# Shaping a minibinder for ribonuclease HII

A methionine, with its flexible, sulfur-containing side chain, sits among leucine, proline and charged residues on a largely helical patch of the target, ribonuclease HII.

Target sequence: MKSNDYTIASLKEKVREMNQAELIDFFEEESRSGALKVKQARVKQIAQETQAIHEYEQMLEYERRYNGKVVCGIDEVGRGPLAGPVIACAVILNDGHHYIGLNDSKQLSKHKRASLYDALTQSVTYAIGAASVEEIDKFNIYEATKLAMHRAIDKLPVKPDVLLIDAMNLNTGLIEESIIKGDAKSVSIAAASVIAKVYRDHLMEEIHEEFPYYDFNRNAGYGTKRHLDGLMQYGITAHHRKSFEPIKSMIKTEENAKTITKPS

Starting binder: SEEEMSELYKLFLLAYKMKKGVPLTKEEAEEAAKLLKKYAPNLYKEFMKVYKKQKGGENYSSEGFRKLDFSEVLSLFE

Modelled complex:
């Protein structure tokens, strides 16, 4: 059957899974401008799909260096927020993996990230490590991040041979490769980034349900206008990082305010 | 920039201090005037009315400052 046998309104669905050769054949005798626009849109879509496959294959360069070894990608989320834990994820890809469209978690739409999260968590081997607000304050954000990463690795059901880590060293004694912008260069790190981001966003949504004045369901604890407005009106919660500015200085200010208002 | 973000957090802290009723030191009041002039010119005008009434003191009483509207400062963090 050819494109002329179909209404223009129905053509978009008909071409949805056609390759280039099928399109050329299907539209061979087509002259309607609306139908040719549908063809052109599918050609563009095929080109975009081809590019995404190419980009995914380029992101396997580090994994391919260690063929025959158990390779683990590691990334964290939550170093910058004023509130909540830091979360790390450790990922070991499965054989036959195919997660087209993986990017730095910051560049993905919320909808696309959730879709990839569902696909990844159903198929890859992964583990989550966390460092609490209390641990961030006790140590510091750099050491707490390393703690979260160690915890993620320790929880894996399989011991890795190689760690691919986004711009960090853990000094584990395993083969470690620290990759600047690793979430853009390694599928394993990109997968860890997506899982950690969605997981931490969910935690911050739960905190928002208990502490709704800080907009945590949108800002994930970052110092946005609405978060700072909440801090100005309602003060600090147990979820706020006391070692981070402006929280640290706000604690001093609240203590000084109590002294001034006290009759003595 | 990193420099701008540092100044914005410093401005937020000064605004918080004023809202909580903690007196400003001379140095803090001068810094608030500088940062408000740069980042929040409408609030700067209202701040200066209060600041000028107290200029020359060791500490600047927060009573007039507490009544200021800090929404312009919060808007800097969008």
């Amino acid at each position: 059957m050819k494109s002329n046998d179909y209404t223009i309104a129905s053509l978009k669905e008909k071409v949805r899974e056609m390759n280039q050769a099928e399109l050329i054949d299907f539209f061979e005798e087509e002259s309607r401008s609306g139908a040719l626009k549908v063809k052109q849109a599918r050609v563009k879509q095929i080109a975009q799909e081809t590019q995404a496959i190419h980009e995914y294959e380029q992101m396997l360069e580090y994994e391919r260096r260690y063929n025959g070894k158990v390779v683990c990608g590691i990334d964290e989320v939550g170093r910058g927020p004023l509130a909540g834990p830091v979360i790390a994820c450790a990922v070991i890809l499965n054989d036959g993996h195919h997660y087209i469209g993986l990017n730095d978690s910051k560049q993905l739409s919320k909808h696309k990230r959730a879709s990839l999260y569902d696909a990844l968590t159903q198929s890859v081997t992964y583990a989550i490590g966390a460092a609490s607000v209390e641990e961030i304050d006790k140590f510091n954000i750099y050491e707490a991040t390393k703690l979260a990463m160690h915890r993620a690795i320790d929880k894996l059901p399989v011991k890795p041979d190689v760690l691919l880590i986004d711009a960090m060293n853990l000094n584990t004694g395993l083969i470690e490769e620290s990759i600047i912008k690793g979430d853009a260069k390694s599928v394993s790190i990109a997968a860890a980034s997506v899982i950690a981001k969605v997981y931490r966003d969910h935690l911050m949504e739960e905190i928002h349900e208990e502490f709704p004045y800080y907009d945590f369901n949108r800002n994930a604890g970052y110092g946005t206008k609405r978060h700072l407005d909440g801090l100005m009106q309602y003060g600090i919660t147990a979820h706020h990082r006391k070692s981070f500015e402006p929280i640290k200085s706000m604690i001093k200010t609240e203590e000084n305010a109590k002294t001034i208002t006290k009759p003595s | 920039s990193e420099e701008e973000m540092s100044e914005l957090y410093k401005l937020f802290l000064l605004a918080y201090k004023m809202k909580k009723g903690v007196p400003l030191t001379k140095e803090e009041a001068e810094e608030a005037a500088k940062l408000l002039k740069k980042y929040a010119p409408n609030l700067y005008k209202e701040f200066m009315k209060v600041y000028k009434k107290q200029k020359g003191g060791e500490n600047y009483s927060s009573e007039g400052f507490r009544k200021l509207d800090f929404s312009e400062v919060l808007s800097l963090f969008e």

Nothing here has been assayed: all structures and effects on binding are a model's predictions. Each candidate alters the parent, the best design so far. The binder has 78 residues, and every target residue mentioned carries a higher number.

## Contacts around target Leu228 and Met232

Problem: Leu74, in binder helix 4, rests against target Leu228 and Asp229. What is the expected effect of glutamate in its place?

Solution: Binding is expected to stay about the same, and the parent is kept. Glu74 only grazes Asp229 and Met232, but new contacts elsewhere, including a hydrogen bond from Tyr9 to the target's Gly223 backbone, may compensate.

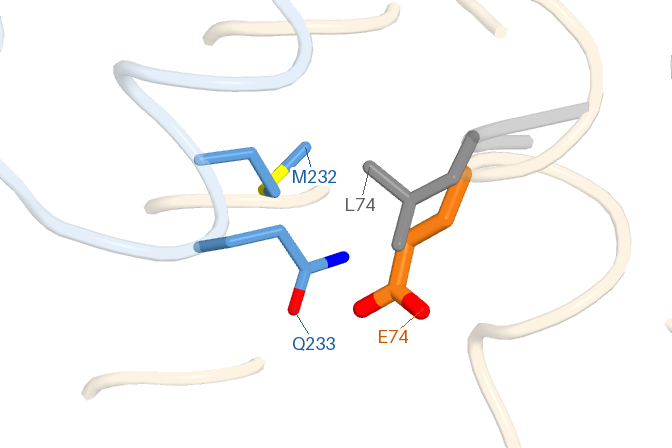
Glutamate (orange) in place of Leu74 (gray, overlaid on the new pose), with target Met232 and Gln233 (blue). Each close-up shows one of several predicted models, with close polar atoms joined by dashes; a bond that most other predictions lack is treated as absent in the text.

Problem: Ala15, in helix 1, just reaches target Met232. Is there any benefit from leucine in its place?

Solution: Yes, a predicted benefit, and this candidate becomes the parent. Leu15 still only brushes Met232, so the contacts do not explain the gain.

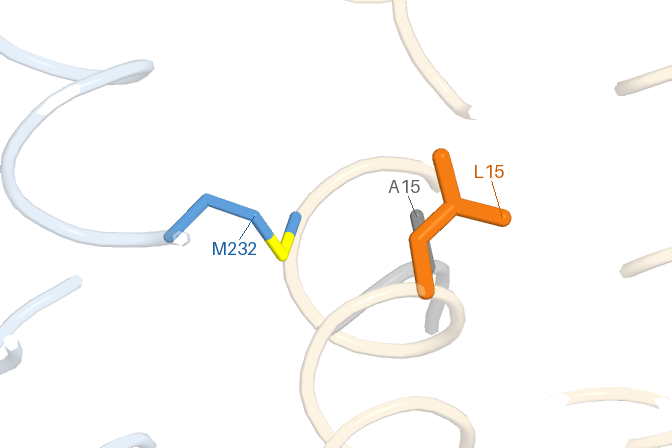
Leucine in place of Ala15, with target Met232.

Problem: Lys19 in helix 1 and Phe70 in a loop both touch target Met232. What do isoleucine in place of Lys19 and tyrosine in place of Phe70 do to affinity?

Solution: They reduce predicted affinity. Ile19 keeps its contact while Tyr70 loses steady touch with the target, a possible cause, although neither change is tested alone.

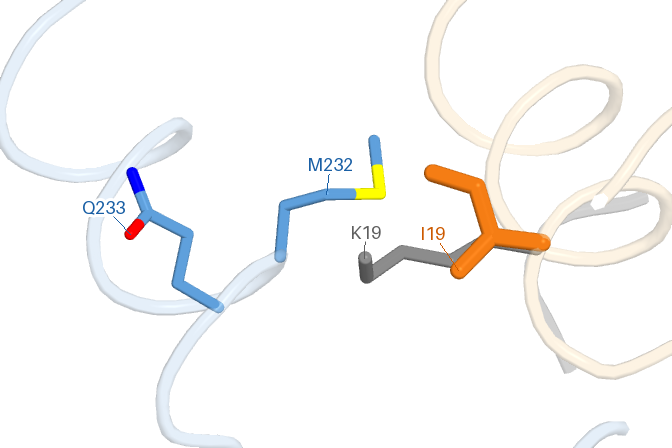
Isoleucine in place of Lys19, with target Met232 and Gln233.

## Helix 1 and its flanking contacts

Problem: Tyr16, in helix 1, lies against target Met232, Met250, Thr253 and Glu254, hydrogen-bonding to the glutamate; Leu74 meets Leu228 and Asp229. What should follow from threonine in place of Tyr16 and valine in place of Leu74?

Solution: Binding is expected to diminish greatly. The binder cannot be placed reliably, so its contacts are unknown. Both side chains shrink, plausibly burying too little surface.

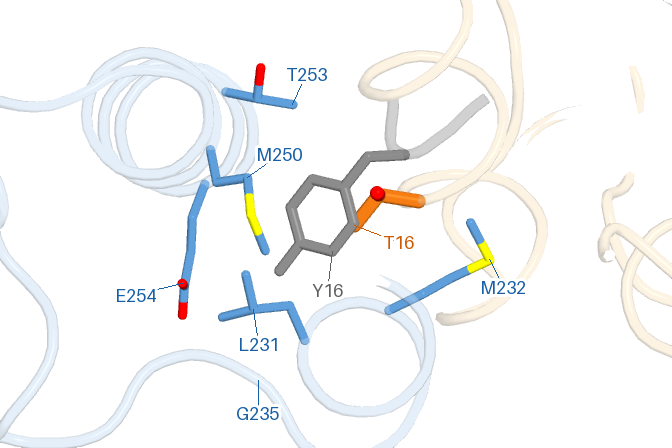
Threonine in place of Tyr16, with target Met232, Met250, Thr253 and Glu254.

Problem: Does arginine in place of Lys19, which leans on target Met232, bring any benefit?

Solution: Neither benefit nor harm is predicted, so lysine stays. Arginine, also long and positive, makes the same contact.

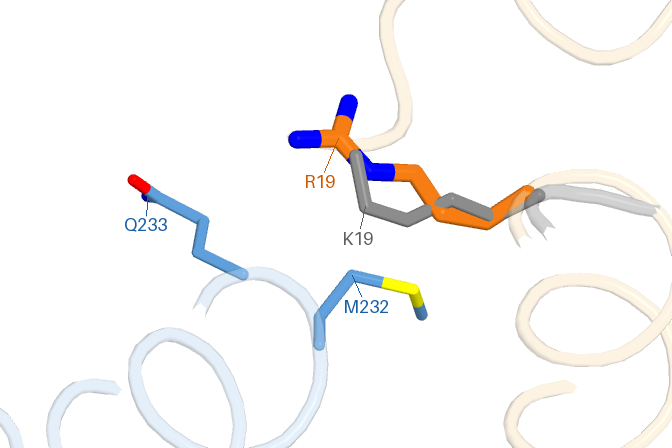
Arginine in place of Lys19, with target Met232 and Gln233.

Problem: Leu13, in helix 1, touches target Pro246 and Ser249, while Tyr16 spans Met232, Met250, Thr253 and Glu254. How does affinity respond to tryptophan in place of Leu13 and arginine in place of Tyr16?

Solution: Modelled affinity falls sharply. The binder shifts, with Trp13 on Met232, Pro246 and Met250, and Arg16 forming a salt bridge to Asp229 near the positive Lys225. Charge repulsion and the lost ring at position 16 may outweigh that bridge.

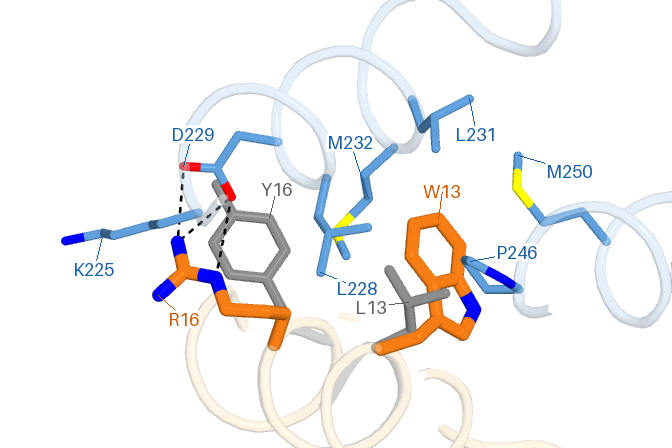
Tryptophan in place of Leu13 and arginine in place of Tyr16, with the parent overlaid on the new pose beside target Lys225, Asp229 and Met232.

Problem: Tyr9, in helix 1, contacts target Leu228, and Leu13 contacts Pro246 and Ser249. What is expected from serine in place of Tyr9 and tyrosine in place of Leu13?

Solution: Much weaker binding is expected. No trustworthy arrangement of the complex emerges; either losing the ring at position 9 or crowding position 13 could be responsible.

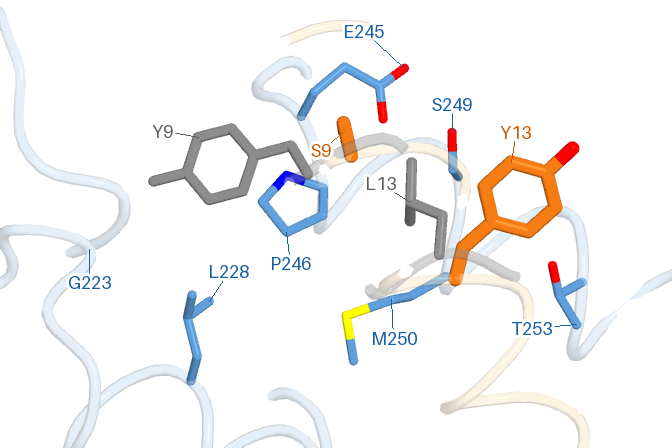
Serine in place of Tyr9 and tyrosine in place of Leu13, with target Leu228, Pro246 and Ser249.

Problem: Phe12, in helix 1, covers target Leu228, Met232, Pro246 and Met250; Ser75, in helix 4, grazes Lys225. Is anything gained from methionine in place of Phe12 and aspartate in place of Ser75?

Solution: No, the pair is a predicted liability. Met12 retains only the two methionines, and Asp75 makes no lasting contact. A broad ring probably covers this nonpolar patch better, though the aspartate may also matter.

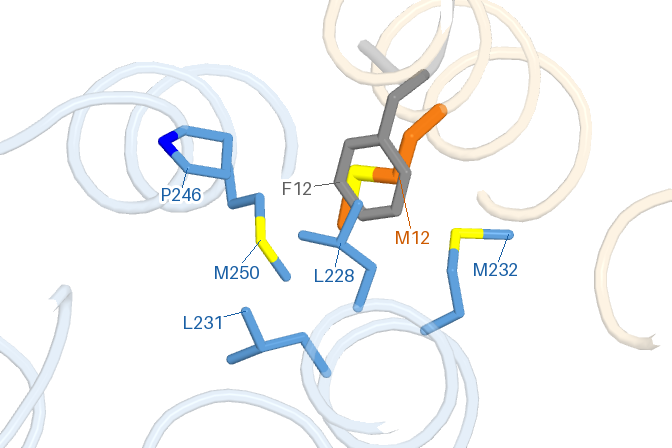
Methionine in place of Phe12, with target Leu228, Met232, Pro246 and Met250.

## The edges near target Thr253 and Lys225

Problem: Lys20, in helix 1, rests on target Thr253, and the terminal Glu78 skims Thr224 and Lys225. What do arginine in place of Lys20 and leucine in place of Glu78 do to affinity?

Solution: They leave computed affinity about level, and neither is kept. Arg20 adds a salt bridge to Glu254, while Leu78 remains peripheral. Exposed charge pairs often yield little because water competes for them.

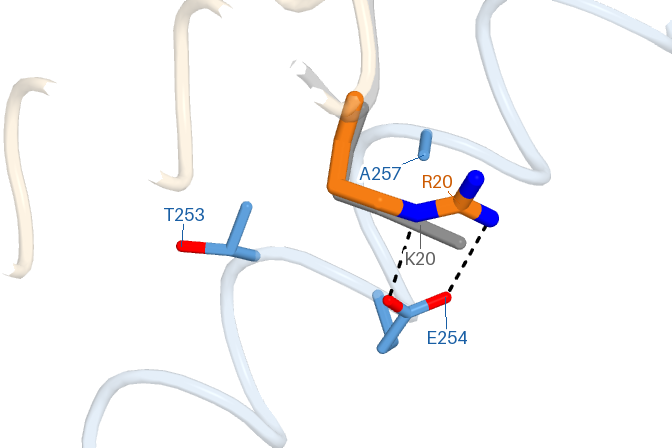
Arginine in place of Lys20, with target Thr253 and Glu254.

Problem: Lys19 touches target Met232, and Phe77, in the binder's tail, lies on Lys225 and Leu228. What is the expected effect of tyrosine in place of each?

Solution: Binding is expected to drop steeply. Both tyrosines keep those partners, and only Lys17's contact with target Thr253 disappears, leaving so large a drop mostly unexplained.

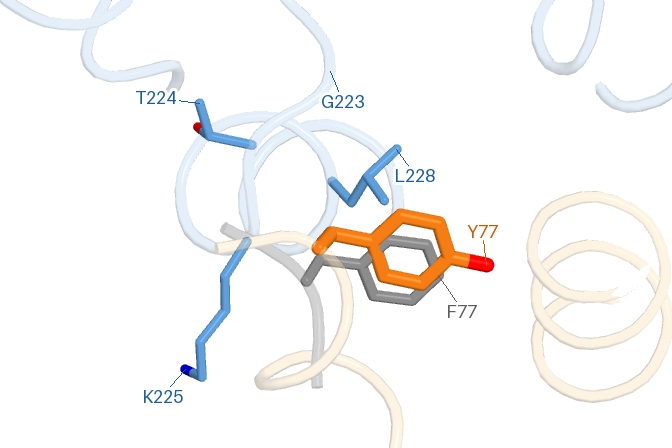
Tyrosine in place of Phe77, with target Lys225 and Leu228.

Problem: Is there any advantage to threonine in place of Lys20, which sits against target Thr253?

Solution: None; it is predicted to hurt binding. Thr20 scarcely reaches Thr253 and Ala257, suggesting that this position suits the length of lysine or arginine.

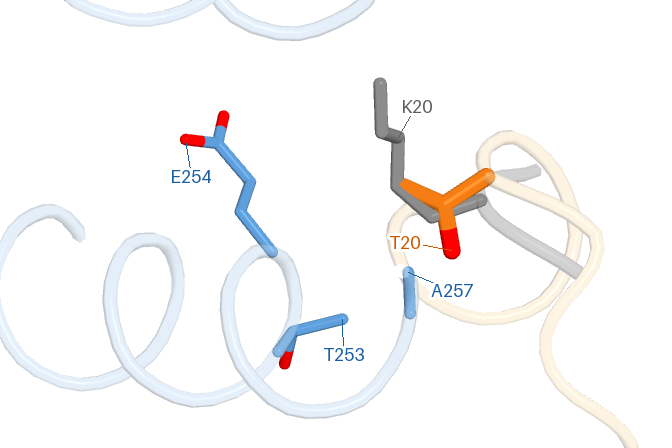
Threonine in place of Lys20, with target Thr253 and Ala257.

## The face of helix 1 and the adjoining loop

Problem: Leu15 brushes target Met232, and Tyr16 meets Met232, Met250, Thr253 and Glu254. What happens to affinity with phenylalanine in place of Leu15 and tryptophan in place of Tyr16?

Solution: Predicted affinity rises, and both changes enter the parent. Phe15 now presses on Met232. Trp16 keeps the same neighbors but hydrogen-bonds to the Met250 backbone instead of Glu254. Aromatic rings pair well with methionine's polarizable sulfur, so either change could contribute.

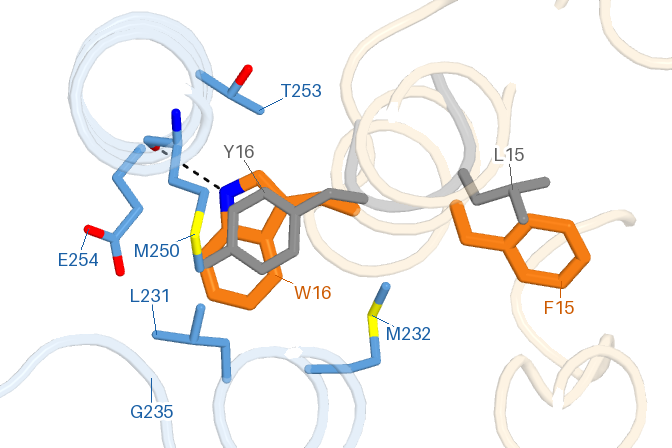
Phenylalanine in place of Leu15 and tryptophan in place of Tyr16, with target Met232, Met250 and Glu254.

Problem: Glu4, in helix 1, has no stable target partner; loop residue Val22 touches Thr253, Asn256, Ala257 and Ile260. Is there any benefit from lysine in place of Glu4 and phenylalanine in place of Val22?

Solution: Yes, binding is predicted to improve, and both are carried forward. Phe22 settles on Thr253 and Ala257, while Lys4 stays clear. Other contacts rearrange, with Tyr9 reaching target Leu82 and Lys20 hydrogen-bonding to the Met232 backbone. The ring may seat the binder better, though the charge reversal could also help.

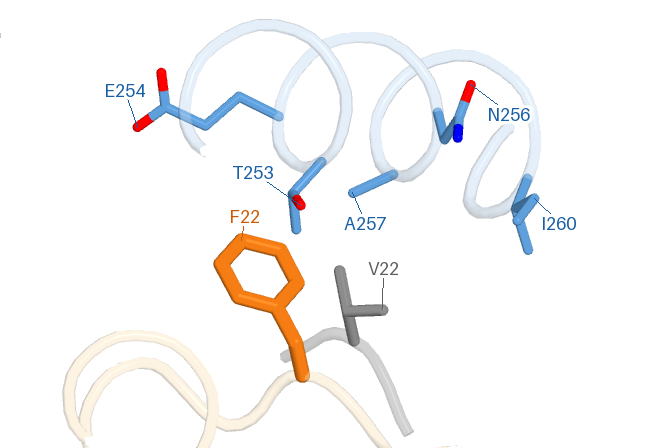
Phenylalanine in place of Val22, with target Thr253, Asn256, Ala257 and Ile260.

## Around target Pro246

Problem: Tyr9 now contacts target Leu82, Gly223, Leu228 and Pro246, and Leu74 contacts Lys225, Leu228 and Asp229. What is expected from tryptophan in place of each?

Solution: A large loss of binding is expected. Trp9 keeps the same partners, and Trp74 trades Asp229 for Met232. The contacts give no clear cause, but either ring may be too bulky.

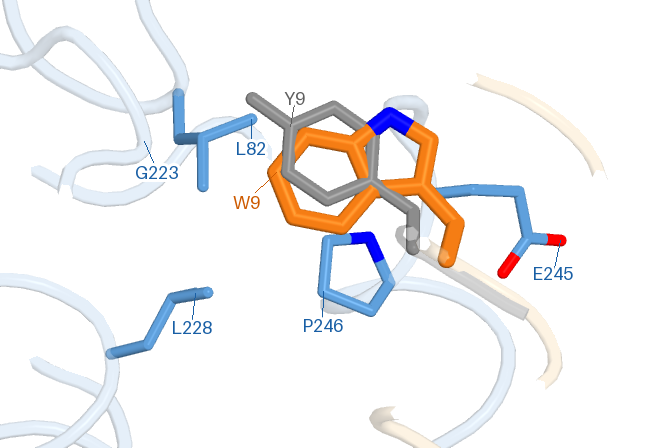
Tryptophan in place of Tyr9, with target Leu82, Gly223, Leu228 and Pro246.

Problem: Leu13 now touches target Ser249 and Met250, while loop residue Ser62 has no steady contact. Do valine in place of Leu13 and leucine in place of Ser62 offer anything?

Solution: No benefit and no harm are predicted, so the parent stands. Val13 meets Pro246 and Ser249, and Leu62 stays off the interface. A smaller aliphatic residue apparently suffices at position 13.

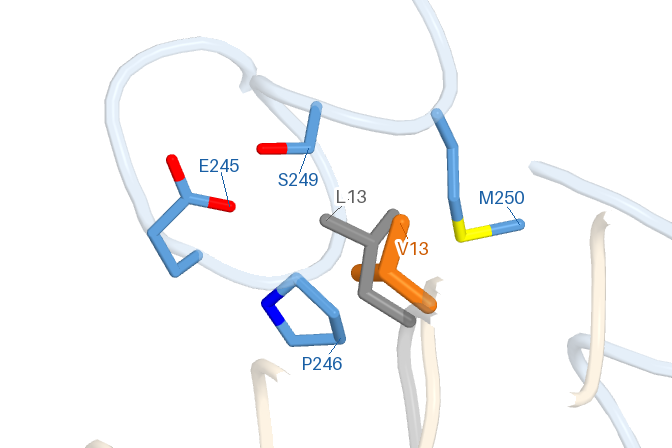
Valine in place of Leu13, with target Pro246, Ser249 and Met250.

## The binder's scaffold and tail

Problem: Ala33, in helix 2, lies outside the interface. What does serine in its place do to affinity?

Solution: It leaves predicted affinity essentially alone and is not adopted. Ser33 likewise finds no target partner.

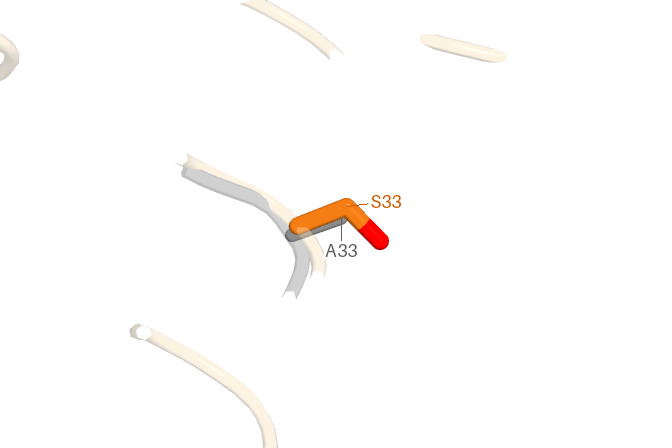
Serine in place of Ala33, with no target residue near enough to draw.

Problem: Loop residue Asp69 makes no lasting contact, while Phe77 lies against target Thr224, Lys225 and Leu228. What is the expected effect of serine in place of Asp69 and tyrosine in place of Phe77?

Solution: Binding is expected to diminish. Ser69 stays clear, and Tyr77 loses Thr224. Both candidates with Tyr77 fare worse, hinting that its hydroxyl is costly to bury, although each carries a second change.

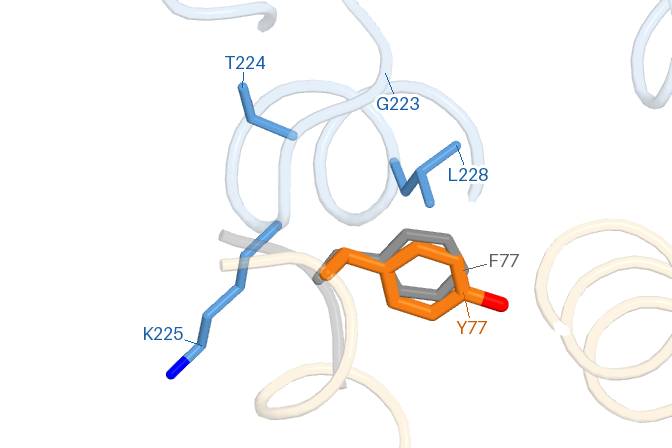
Tyrosine in place of Phe77, with target Thr224, Lys225 and Leu228.

## What the target wants

The best design carries Lys4, Phe15, Trp16 and Phe22. It is predicted to bind far better than the start, through a confidently modelled interface.

Its sequence: SEEKMSELYKLFLLFWKMKKGFPLTKEEAEEAAKLLKKYAPNLYKEFMKVYKKQKGGENYSSEGFRKLDFSEVLSLFE

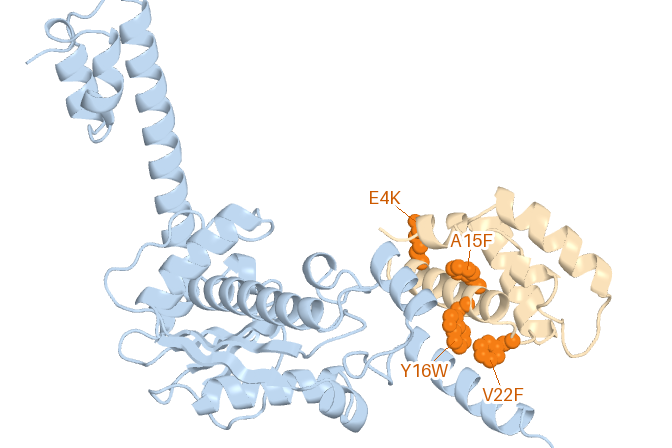
The final complex, with the target pale blue, the binder pale orange and side chains differing from the start as orange spheres.

The predictions favor an aromatic face on binder helix 1: Tyr9 and Phe12 over target Leu228 and Pro246, Phe15 on Met232, and Trp16 across Met232 and Met250. They also favor leucine or valine at position 13, a long, positive side chain at 20, and phenylalanine at 22 and 77 on the flanks. Position 19 accepts lysine or arginine, and 74 accepts leucine or, in the starting design, glutamate.

The predictions argue against threonine at 20. With less certainty, since these changes come in pairs, they also discourage removing the rings at 9, 12 or 16, placing aromatics at 13, using tryptophan at 9 and 74, and adding a hydroxyl to Phe77.